Interviewer: How does an antibody grip a surface where exposed aromatic rings lie among acidic and basic side chains? That is the problem posed by this PadR family transcriptional regulator from unclassified Spirochaetota.

The target sequence is: MADVMIHEFLLGFIKIYILQYAEKEPVYGKEIHDQLQEYGYKISFGTLYNTFHGFEEKGYLIHEDRNINGKIRKYYTLTDRGKEAFNKAKEKAKELFDALYE

The starting antibody Fv is: VH: QVQLPESGPRLVKPSETLSLTCSVSGESIISSLSYWTWIRQHPGKGLEWIGNINYLGWTLYSPSLKTRLTISIDTSKNQFYLRLNSATAADTAVYYCARFHHGGYDGGGGQHGFDVWGQGTTVTVSS VL: DIVMTQSPLSLPVTPGEPASISCRSSQSLLDDYDFNLLDWYLQKPGQSPQLLIYLASNRASGVPDRFSGSGSGTYFTLKISRVEAEDVGVYYCMQSDYYPKTFGQGTKVEIK

Modelled complex:
């Protein structure tokens, strides 16, 4: 039960982390997966892909197909609409975080 | 409904530039999930992917055509374009525009693949 | 380039009977997210191609349930449980996992 609750909270942080990474430079899913593991977060590639896809549906991310040794790899970047939404999300997250620490 | 009519000259002289327009109607060409694509079909033959472009102007071209090929987009006109320089008889084909949609992965967002096609335009390269 | 090999290349059918088309890829089409980037198209006589099956097994919108797709990795199958006269045309598989995107050579389905 505690593991399920922690997982639900982590999904929100993973979304923010993906947007922060993508604002900096184009991101390939394995890069995010490896970085999250360094923070101790276990996430399947399937869940990660659904997160990227969900952001693309909303117009927050867009991918570029790149030819990497004959394989098409999807590199995601933050759109202008996504940057606006991310800045608002960061503002809200800070408000909630500050409230937790009085 | 989304439609992708192709337009342009039907006859092109050898060494001249083959130029086509795809007019997107029924939706905005500005779509994060869509790659706007050119595909051709030689007489009596199968389908050949030529290349694609997204609304930010990012392109990917068939290696066999890359040195002669330009694909461009005008989001204000809701159109994308094909230019193939130095045409030869080998470029005679039916040319299709198509939408490659990156949806359909669990949880919606439409379908995956070339889910909308134009009706095709025949281009003949002959002297 | 990834070679997509279809079999058979010509498939005469009797209406009401089943039909099966195979598609073999020279490389696995499983992507890093375990999706098979293999789609099926039908080009009816005198028409543009139309999407039938996407990601190996999902029917496109408006496609009758007599069409089904299966397979994974390098081998894929399109089945028509009971062929109808309107199912004639050329069927293509297409991979979108490798650059450039490539189609199979086509399977012509016709009434015998």
């Amino acid at each position: 039960m505690a593991d399920v609750m922690i997982h639900e909270f982590l999904l929100g942080f993973i979304k923010i982390y993906i947007l922060q990474y993508a604002e900096k430079e184009p991101v390939y899913g394995k890069e995010i997966h490896d970085q999250l593991q360094e923070y101790g977060y276990k996430i399947s590639f399937g869940t990660l892909y659904n997160t990227f896809h969900g952001f693309e549906e909303k117009g927050y991310l867009i991918h570029e197909d790149r030819n990497i040794n004959g394989k098409i790899r999807k590199y995601y970047t933050l759109t202008d609409r996504g940057k606006e939404a991310f800045n608002k999300a960061k503002e809200k997250a800070k408000e909630l975080f500050d409230a937790l620490y009085e | 409904q989304v439609q992708l009519p192709e337009s342009g000259p039907r006859l092109v002289k050898p060494s001249e530039t083959l130029s086509l327009t795809c007019s997107v109607s029924g939706e905005s060409i500005i779509s994060s999930l869509s790659y706007w694509t050119w595909i051709r079909q030689h007489p009596g033959k199968g389908l050949e992917w030529i290349g694609n472009i997204n609304y930010l102007g990012w392109t990917l071209y068939s290696p066999s055509l890359k040195t002669r090929l330009t694909i461009s987009i005008d989001t204000s006109k809701n159109q994308f374009y094909l230019r193939l320089n130095s045409a030869t008889a080998a470029d005679t084909a039916v040319y299709y525009c198509a939408r490659f949609h990156h949806g359909g992965y669990d949880g919606g967002g439409g379908q995956h693949g070339f889910d909308v096609w134009g009706q095709g335009t025949t281009v003949t390269v002959s002297s | 380039d990834i070679v997509m090999t279809q079999s058979p290349l010509s498939l005469p059918v009797t209406p009401g009977e089943p039909a099966s088309i195979s598609c073999r890829s020279s490389q696995s089409l499983l992507d890093d997210y375990d999706f098979n980037l293999l789609d099926w198209y039908l080009q009816k006589p005198g028409q543009s191609p139309q999407l039938l099956i996407y990601l190996a097994s999902n029917r496109a919108s408006g496609v009758p349930d007599r069409f089904s797709g299966s397979g994974s990795g390098t081998y894929f199958t399109l089945k028509i449980s009971r062929v109808e006269a309107e199912d004639v045309g050329v069927y293509y598989c297409m991979q979108s996992d490798y650059y450039p995107k490539t189609f199979g050579q086509g399977t012509k389905v016709e009434i015998k």

Designer: It has to cover the rings while finding partners for the charges it buries. Structures and outcomes here are computed, not measured, with each mutation's effect inferred from how a model rates the interface. Numbering is sequential along each chain. HC and LC mark the antibody's heavy and light chains, and unmarked residues belong to the target.

Interviewer: The first trial changes HC His102 to Tyr and LC Phe35 to Leu. The histidine hydrogen-bonds to His63, and the phenylalanine rests on Tyr49. Would this help or hurt?

Designer: Help, by prediction, so this becomes the parent sequence. HC Tyr102 trades the His63 bond for one to Asp65 and packs against His63 and Lys74, while LC Leu35 still covers Tyr49. The tyrosine's longer reach may matter, though neither mutation is tested alone.

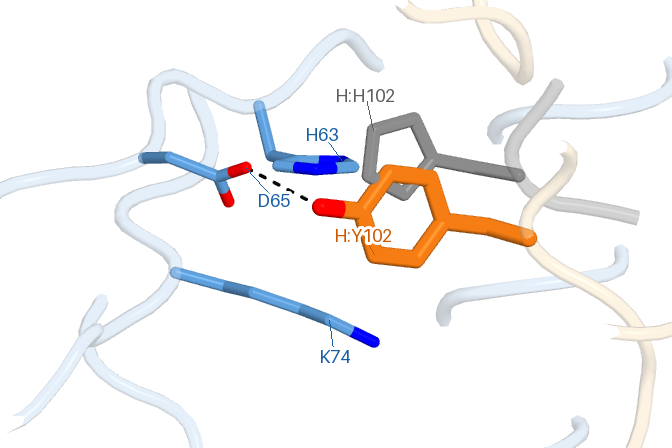
HC His102 to Tyr beside His63, Asp65 and Lys74, with the old side chain gray, the new orange and the target blue. The close-ups each come from a single predicted structure, whose polar contacts are dashed; the text goes by what most predictions agree on, which may be fewer bonds.

Interviewer: Next come HC Tyr105 to His, LC Asp31 to Ala, LC Tyr33 to Phe and LC Asp34 to Tyr. Both tyrosines touch Tyr49, LC Asp31 grazes Lys71, and LC Asp34 meets Phe45. Stronger binder, weaker, or no change?

Designer: Much weaker, as predicted. The model finds no reliable placement for the antibody, so contacts cannot identify a culprit.

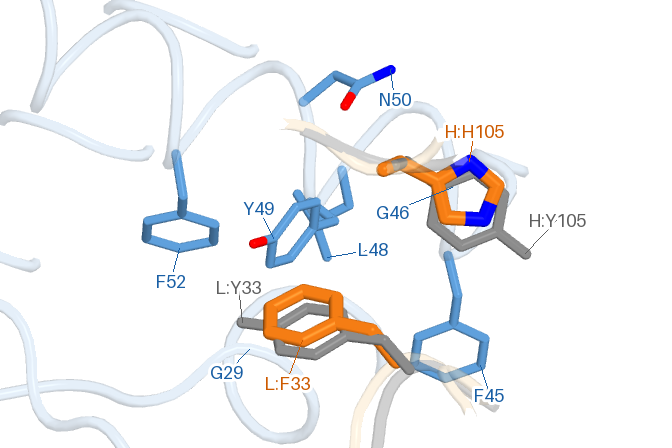
LC Tyr33 to Phe and HC Tyr105 to His near Phe45, Gly46 and Tyr49.

Interviewer: Imagine HC Tyr102 to Arg, LC Asp32 to Leu, LC Tyr33 to Arg and LC Asp34 to Pro. These give up bonds to Asp65 and Tyr28 and alter the packing on Phe45. How would affinity compare?

Designer: Far lower than the parent's in the prediction, with no dependable docking. Removing two acids and adding two arginines shifts the charge sharply, and proline may distort the loop.

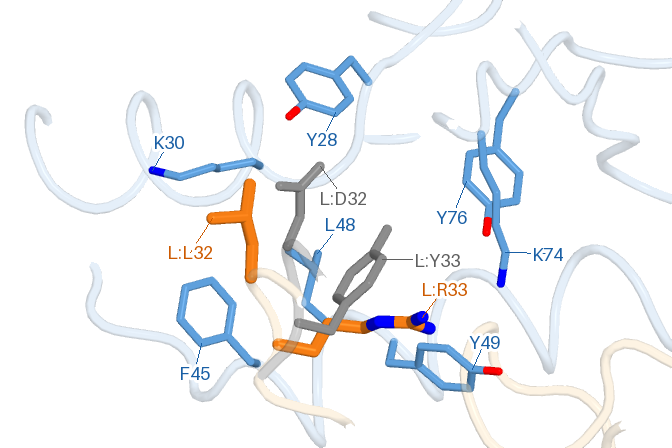
LC Tyr33 to Arg and LC Asp32 to Leu, overlaid near Tyr28, Lys30 and Phe45.

Interviewer: Take HC Leu33 to Lys with HC Tyr102 to His. The leucine lies against His53, Glu56 and Glu57, and the tyrosine bonds to Asp65. Affinity-enhancing or reducing?

Designer: Expected to be strongly reducing, with the placement uncertain. The starting design docks with that histidine, so I suspect the lysine. Nearby glutamates need not compensate for lost leucine packing.

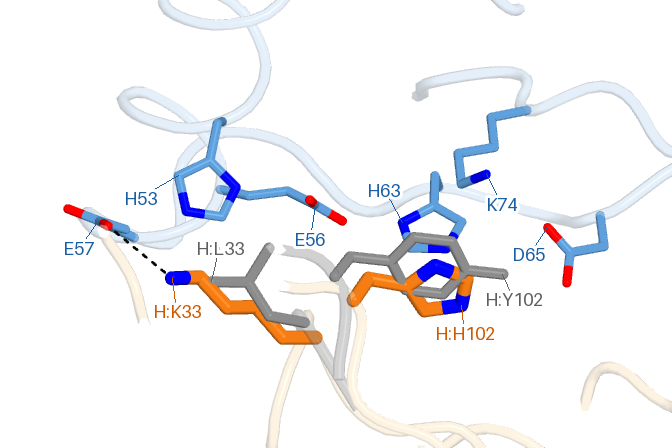
HC Tyr102 to His and HC Leu33 to Lys near His53, Glu56, Glu57 and Asp65.

Interviewer: HC Tyr105 touches Gly46, Tyr49 and Asn50, and LC Tyr33 touches Phe45, Leu48 and Tyr49. Do HC Tyr105 to Arg and LC Tyr33 to Leu disrupt association?

Designer: No, association is predicted to improve, and both are kept. The arginine packs on Gly46 and Tyr49, the leucine on Gly29, Phe45 and Tyr49. LC Asp32 leaves Tyr28 to bond with the backbone of Gly29 and Lys30, and HC Ser32 bonds to Glu56's backbone. Perhaps the smaller leucine lets its loop settle closer.

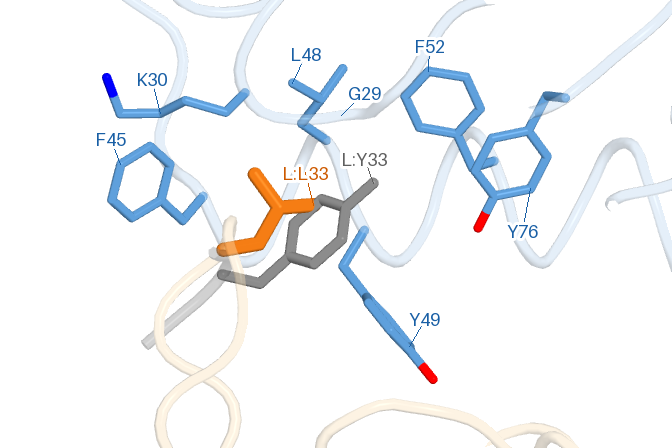
LC Tyr33 to Leu among Gly29, Phe45, Leu48 and Tyr49.

Interviewer: Does binding rise after HC Leu33 to Asn and LC Asp32 to Tyr? The leucine covers His53, Glu56 and Glu57, and the aspartate holds those backbone bonds.

Designer: No, predicted binding falls steeply, and no trustworthy complex emerges. Tyrosine probably cannot replace a compact carboxylate against the backbone, and asparagine offers less nonpolar surface than leucine.

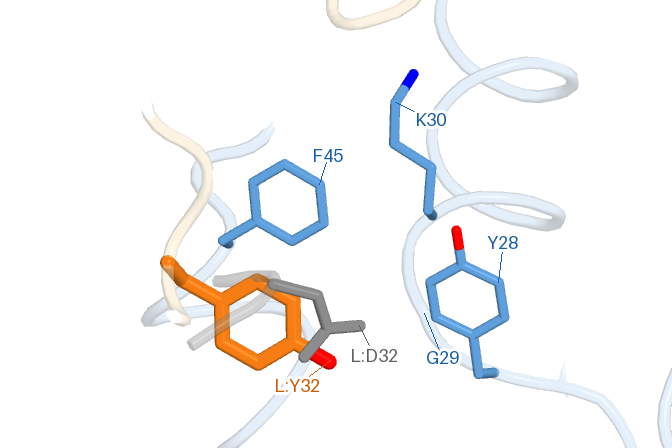
LC Asp32 to Tyr beside Tyr28, Gly29 and Lys30.

Interviewer: Consider HC Tyr102 to Ile, HC Gly103 to Ile, LC Leu33 to Val and LC Asp97 to Ser. In order, the originals engage Asp65, Tyr49, Phe45 and, through a salt bridge, Lys71. Help or hurt?

Designer: Hurt badly, the model suggests, leaving the docking unresolved. The salt bridge and the tyrosine's hydroxyl both disappear, and branched side chains may strain the loops.

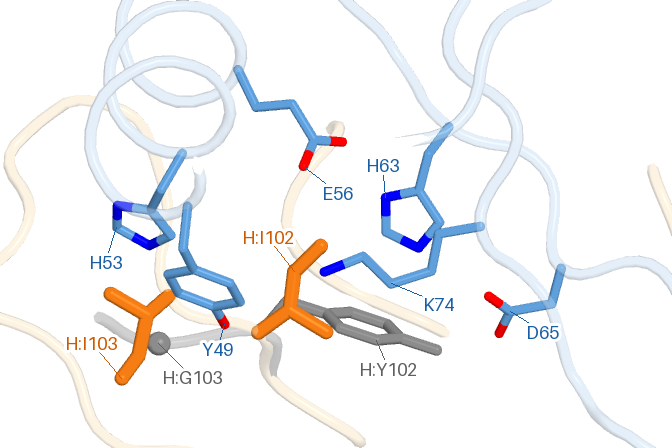
HC Tyr102 to Ile and HC Gly103 to Ile, overlaid near Tyr49, His53 and Asp65.

Interviewer: HC Tyr35 bonds to His63's backbone, while LC Tyr99 packs on Asn67 and pairs backbones with Gly70. How would you sort HC Tyr35 to His plus LC Tyr99 to Ser: stronger, weaker or unchanged?

Designer: A far weaker predicted binder, without a convincing placement. Both replacements are shorter and may fail to reach the target's strands.

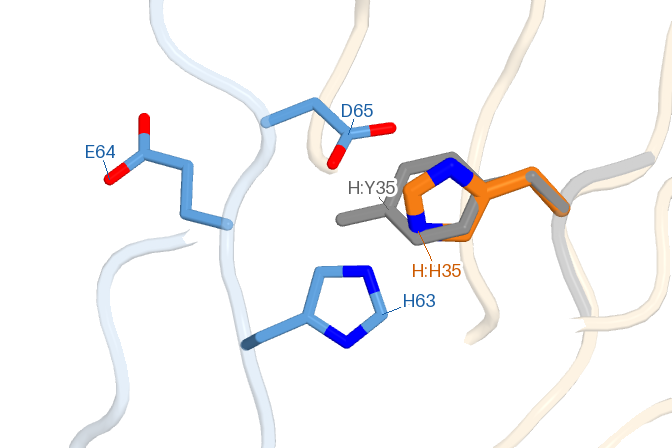
HC Tyr35 to His, overlaid near His63, Glu64 and Asp65.

Interviewer: Picture a version differing only by HC Tyr35 to Asp and HC Trp58 to Glu. Both rings touch His63, and the tryptophan also covers Ile62 and Glu64. How does affinity compare?

Designer: Computed affinity is much lower. Neither acid keeps a lasting contact, and HC Ser32 loses its Glu56 bond. Repulsion from Glu64 and Asp65 plausibly compounds the lost packing.

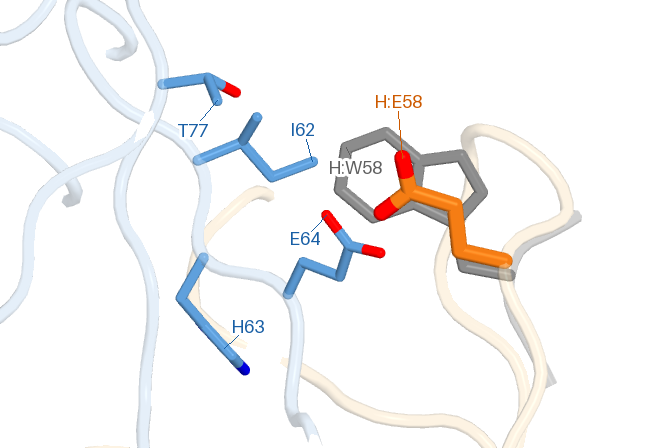
HC Trp58 to Glu near Ile62, His63 and Glu64.

Interviewer: What about HC Leu60 to Phe and LC Tyr99 to Leu, where the originals pack on Asp65 and Asn67 respectively? Enhancing or reducing?

Designer: Expected to be sharply reducing, and the model cannot settle on a complex. Purely nonpolar replacements may suit this polar patch poorly, or the phenylalanine may crowd it.

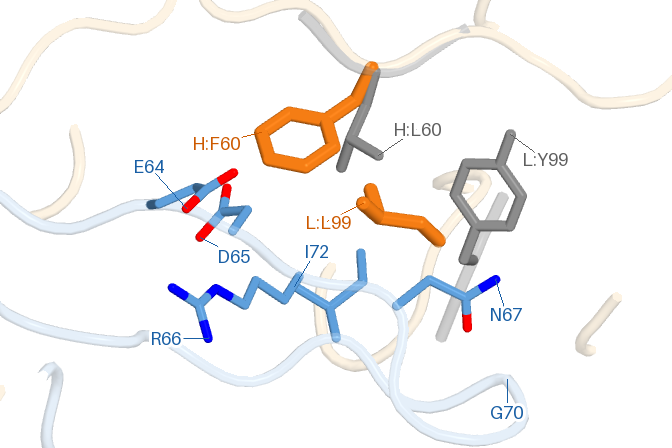
LC Tyr99 to Leu and HC Leu60 to Phe, overlaid near Asp65, Asn67 and Ile72.

Interviewer: HC Gly103 bonds through its backbone to Tyr49, and LC Leu33 touches Gly29, Phe45 and Tyr49. Do HC Gly103 to Asp and LC Leu33 to Tyr disrupt association?

Designer: Yes, predicted association weakens. The new aspartate bonds to His53 but sits near the like charge of Glu57. With tyrosine restored, LC Asp32 abandons its backbone bonds and returns to Tyr28. That supports the idea that leucine makes room, although the two mutations' costs cannot be separated.

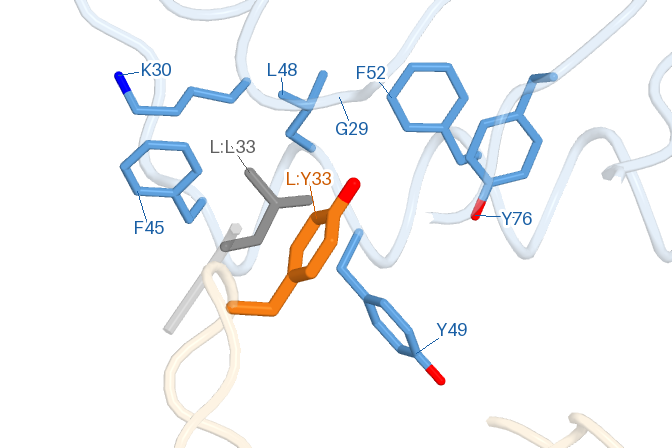
LC Leu33 to Tyr among Gly29, Lys30, Phe45 and Tyr49.

Interviewer: Does binding rise with HC Tyr35 to Arg and HC Gly103 to Ala, at the residues bonded to His63 and Tyr49?

Designer: No, it is modelled to drop greatly, with no credible docking. Arginine may pack less well than the ring, and even a methyl could disturb a glycine-dependent loop shape.

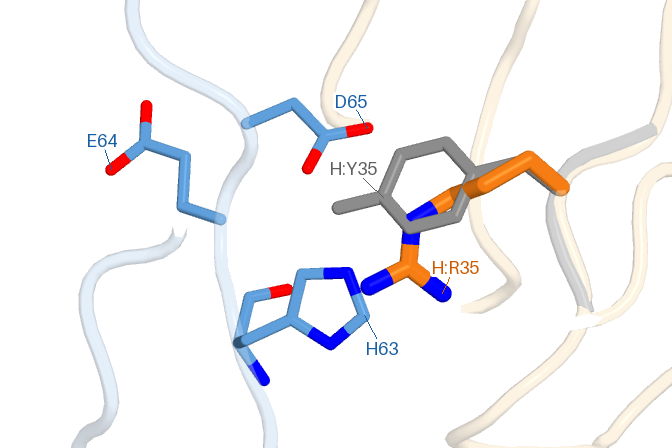
HC Tyr35 to Arg, overlaid near His63, Glu64 and Asp65.

Interviewer: Now HC Tyr102 to Leu, HC Gly109 to Gln, LC Leu33 to Arg and LC Tyr98 to Gln. The originals respectively bond to Asp65, brush His53 and Glu57, cover Phe45, and lean on Lys71. Help or hurt?

Designer: Hurt, in the prediction, and the antibody docks differently. HC Leu102 packs on the target's Asp34, Gln35 and Glu38, and LC Arg33 forms a salt bridge with that same aspartate. These contacts apparently cannot replace the original set.

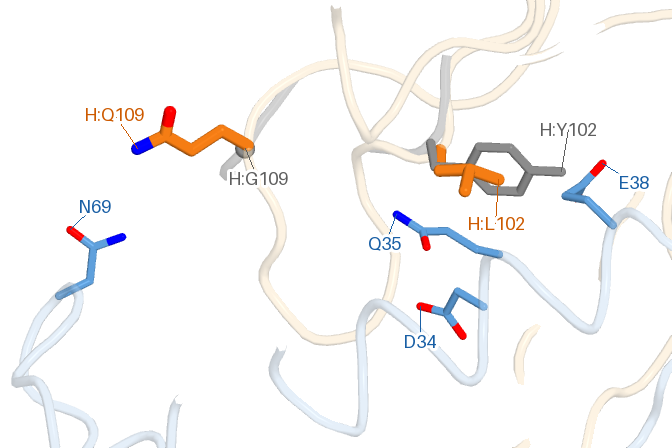
HC Tyr102 to Leu and HC Gly109 to Gln, overlaid near the target's Asp34, Gln35, Glu38 and Asn69.

Interviewer: Sort LC Tyr99 to Asn with LC Lys101 to Arg. The tyrosine engages Asn67 and Gly70, while the lysine only skims Ile72. Stronger, weaker or unchanged?

Designer: A stronger predicted binder, and the new parent sequence. LC Asn99 retains both contacts and adds Ile72, LC Arg101 forms a salt bridge with Asp65, and LC Tyr98 gains Gly70. Arginine's broad charged tip may reach where lysine's does not. The ring at LC position 99 is evidently dispensable here.

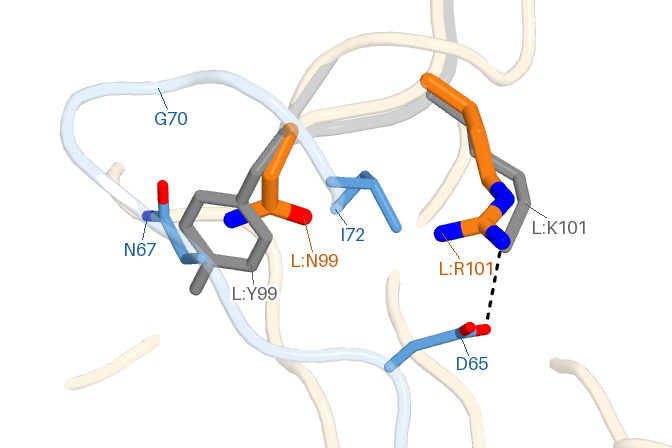
LC Tyr99 to Asn and LC Lys101 to Arg near Asp65, Asn67, Gly70 and Ile72.

Interviewer: Suppose we change HC Trp58 to Arg, HC Tyr102 to Asn, HC Gly103 to Leu and HC Arg105 to Ser. The first two touch His63, the others Tyr49. How would affinity compare?

Designer: Far lower, as modelled, and the antibody shifts. HC Arg58 lands on Tyr21, HC Asn102 bonds to Tyr28, HC Leu103 only grazes the target, and HC Ser105 loses steady contact. Too many anchors probably change together.

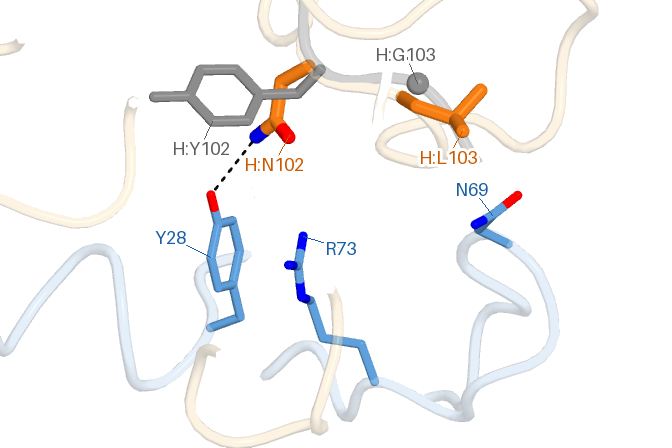
HC Tyr102 to Asn and HC Gly103 to Leu, overlaid near Tyr28, Asn69 and Arg73.

Interviewer: LC Tyr98 lies on Gly70 and Lys71, and LC Asn99 contacts Asn67, Gly70 and Ile72. Is LC Tyr98 to Ala with LC Asn99 to Gln enhancing or reducing?

Designer: Expected to be heavily reducing, with no secure placement. Alanine cannot cover the lysine's carbon chain as a ring does, though the longer glutamine may share the blame.

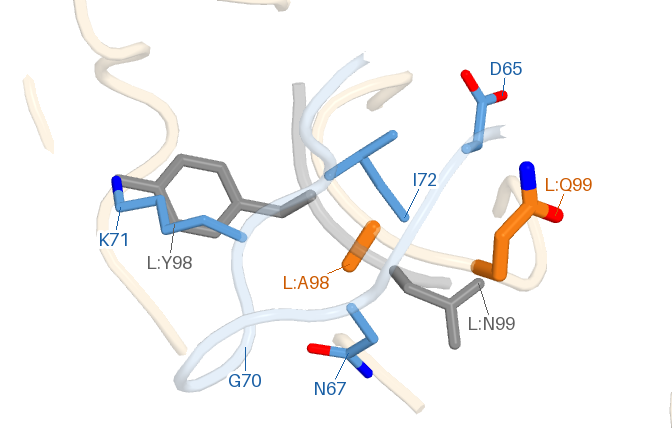
LC Asn99 to Gln and LC Tyr98 to Ala near Asn67, Gly70 and Lys71.

Interviewer: Take HC Ser34 to Ile, HC Tyr55 to Phe, HC Trp58 to His and HC Thr59 to Ser. Both rings touch Ile62, the tryptophan also meets His63 and Glu64, and the others make no stable contact. Is association disrupted?

Designer: No, it is predicted to strengthen, and all four stay. HC Phe55 still packs on Ile62, HC His58 touches only Glu64, and the other two remain out of contact. HC Tyr35 even loses its bond to His63's backbone, so the contacts do not explain the gain.

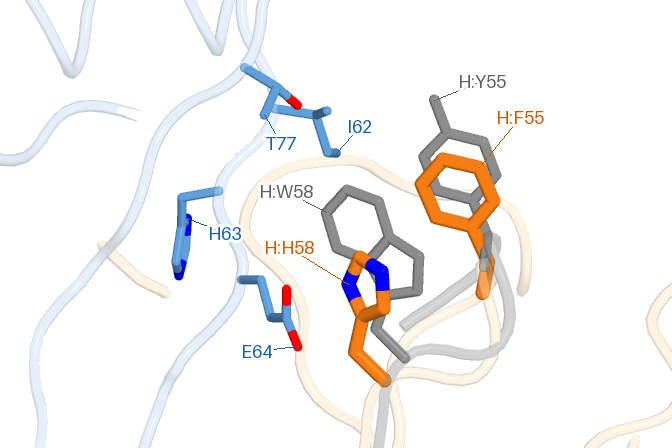
HC Trp58 to His and HC Tyr55 to Phe beside Ile62, His63 and Glu64.

Interviewer: Where does that leave the design?

Designer: That version is the best overall, predicted to bind far better than the start, with a confidently modelled interface.

Its sequence is: VH: QVQLPESGPRLVKPSETLSLTCSVSGESIISSLIYWTWIRQHPGKGLEWIGNINFLGHSLYSPSLKTRLTISIDTSKNQFYLRLNSATAADTAVYYCARFHYGGRDGGGGQHGFDVWGQGTTVTVSS VL: DIVMTQSPLSLPVTPGEPASISCRSSQSLLDDLDLNLLDWYLQKPGQSPQLLIYLASNRASGVPDRFSGSGSGTYFTLKISRVEAEDVGVYYCMQSDYNPRTFGQGTKVEIK

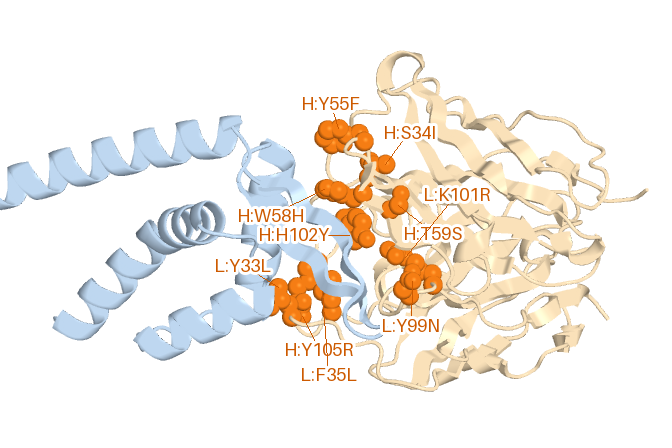
The final complex, with the target pale blue, the antibody pale orange and mutated side chains as orange spheres.

Interviewer: What does this target want from a binder?

Designer: Mutations come in groups, so preferences at single positions are inferences. Around Phe45 and Tyr49, the predictions favor leucines at LC positions 33 and 35, with HC Arg105 alongside and LC Asp32 bonding to the nearby backbone. At His53, they favor nonpolar HC Leu33 and flexible HC Gly103.

Along the strands, they favor HC Phe55 and HC Leu56 on Ile62, HC Tyr35 and HC Tyr102 on His63, and both a hydroxyl and a positive charge for Asp65, from HC Tyr102 and LC Arg101. Lys71 suits an acid and a ring, LC Asp97 and LC Tyr98, with compact LC Asn99 next door.

They disfavor adding acids near Glu57, Glu64 or Asp65, putting a side chain on HC Gly103, and swapping a well-packed residue for a positive one merely because an acid lies close.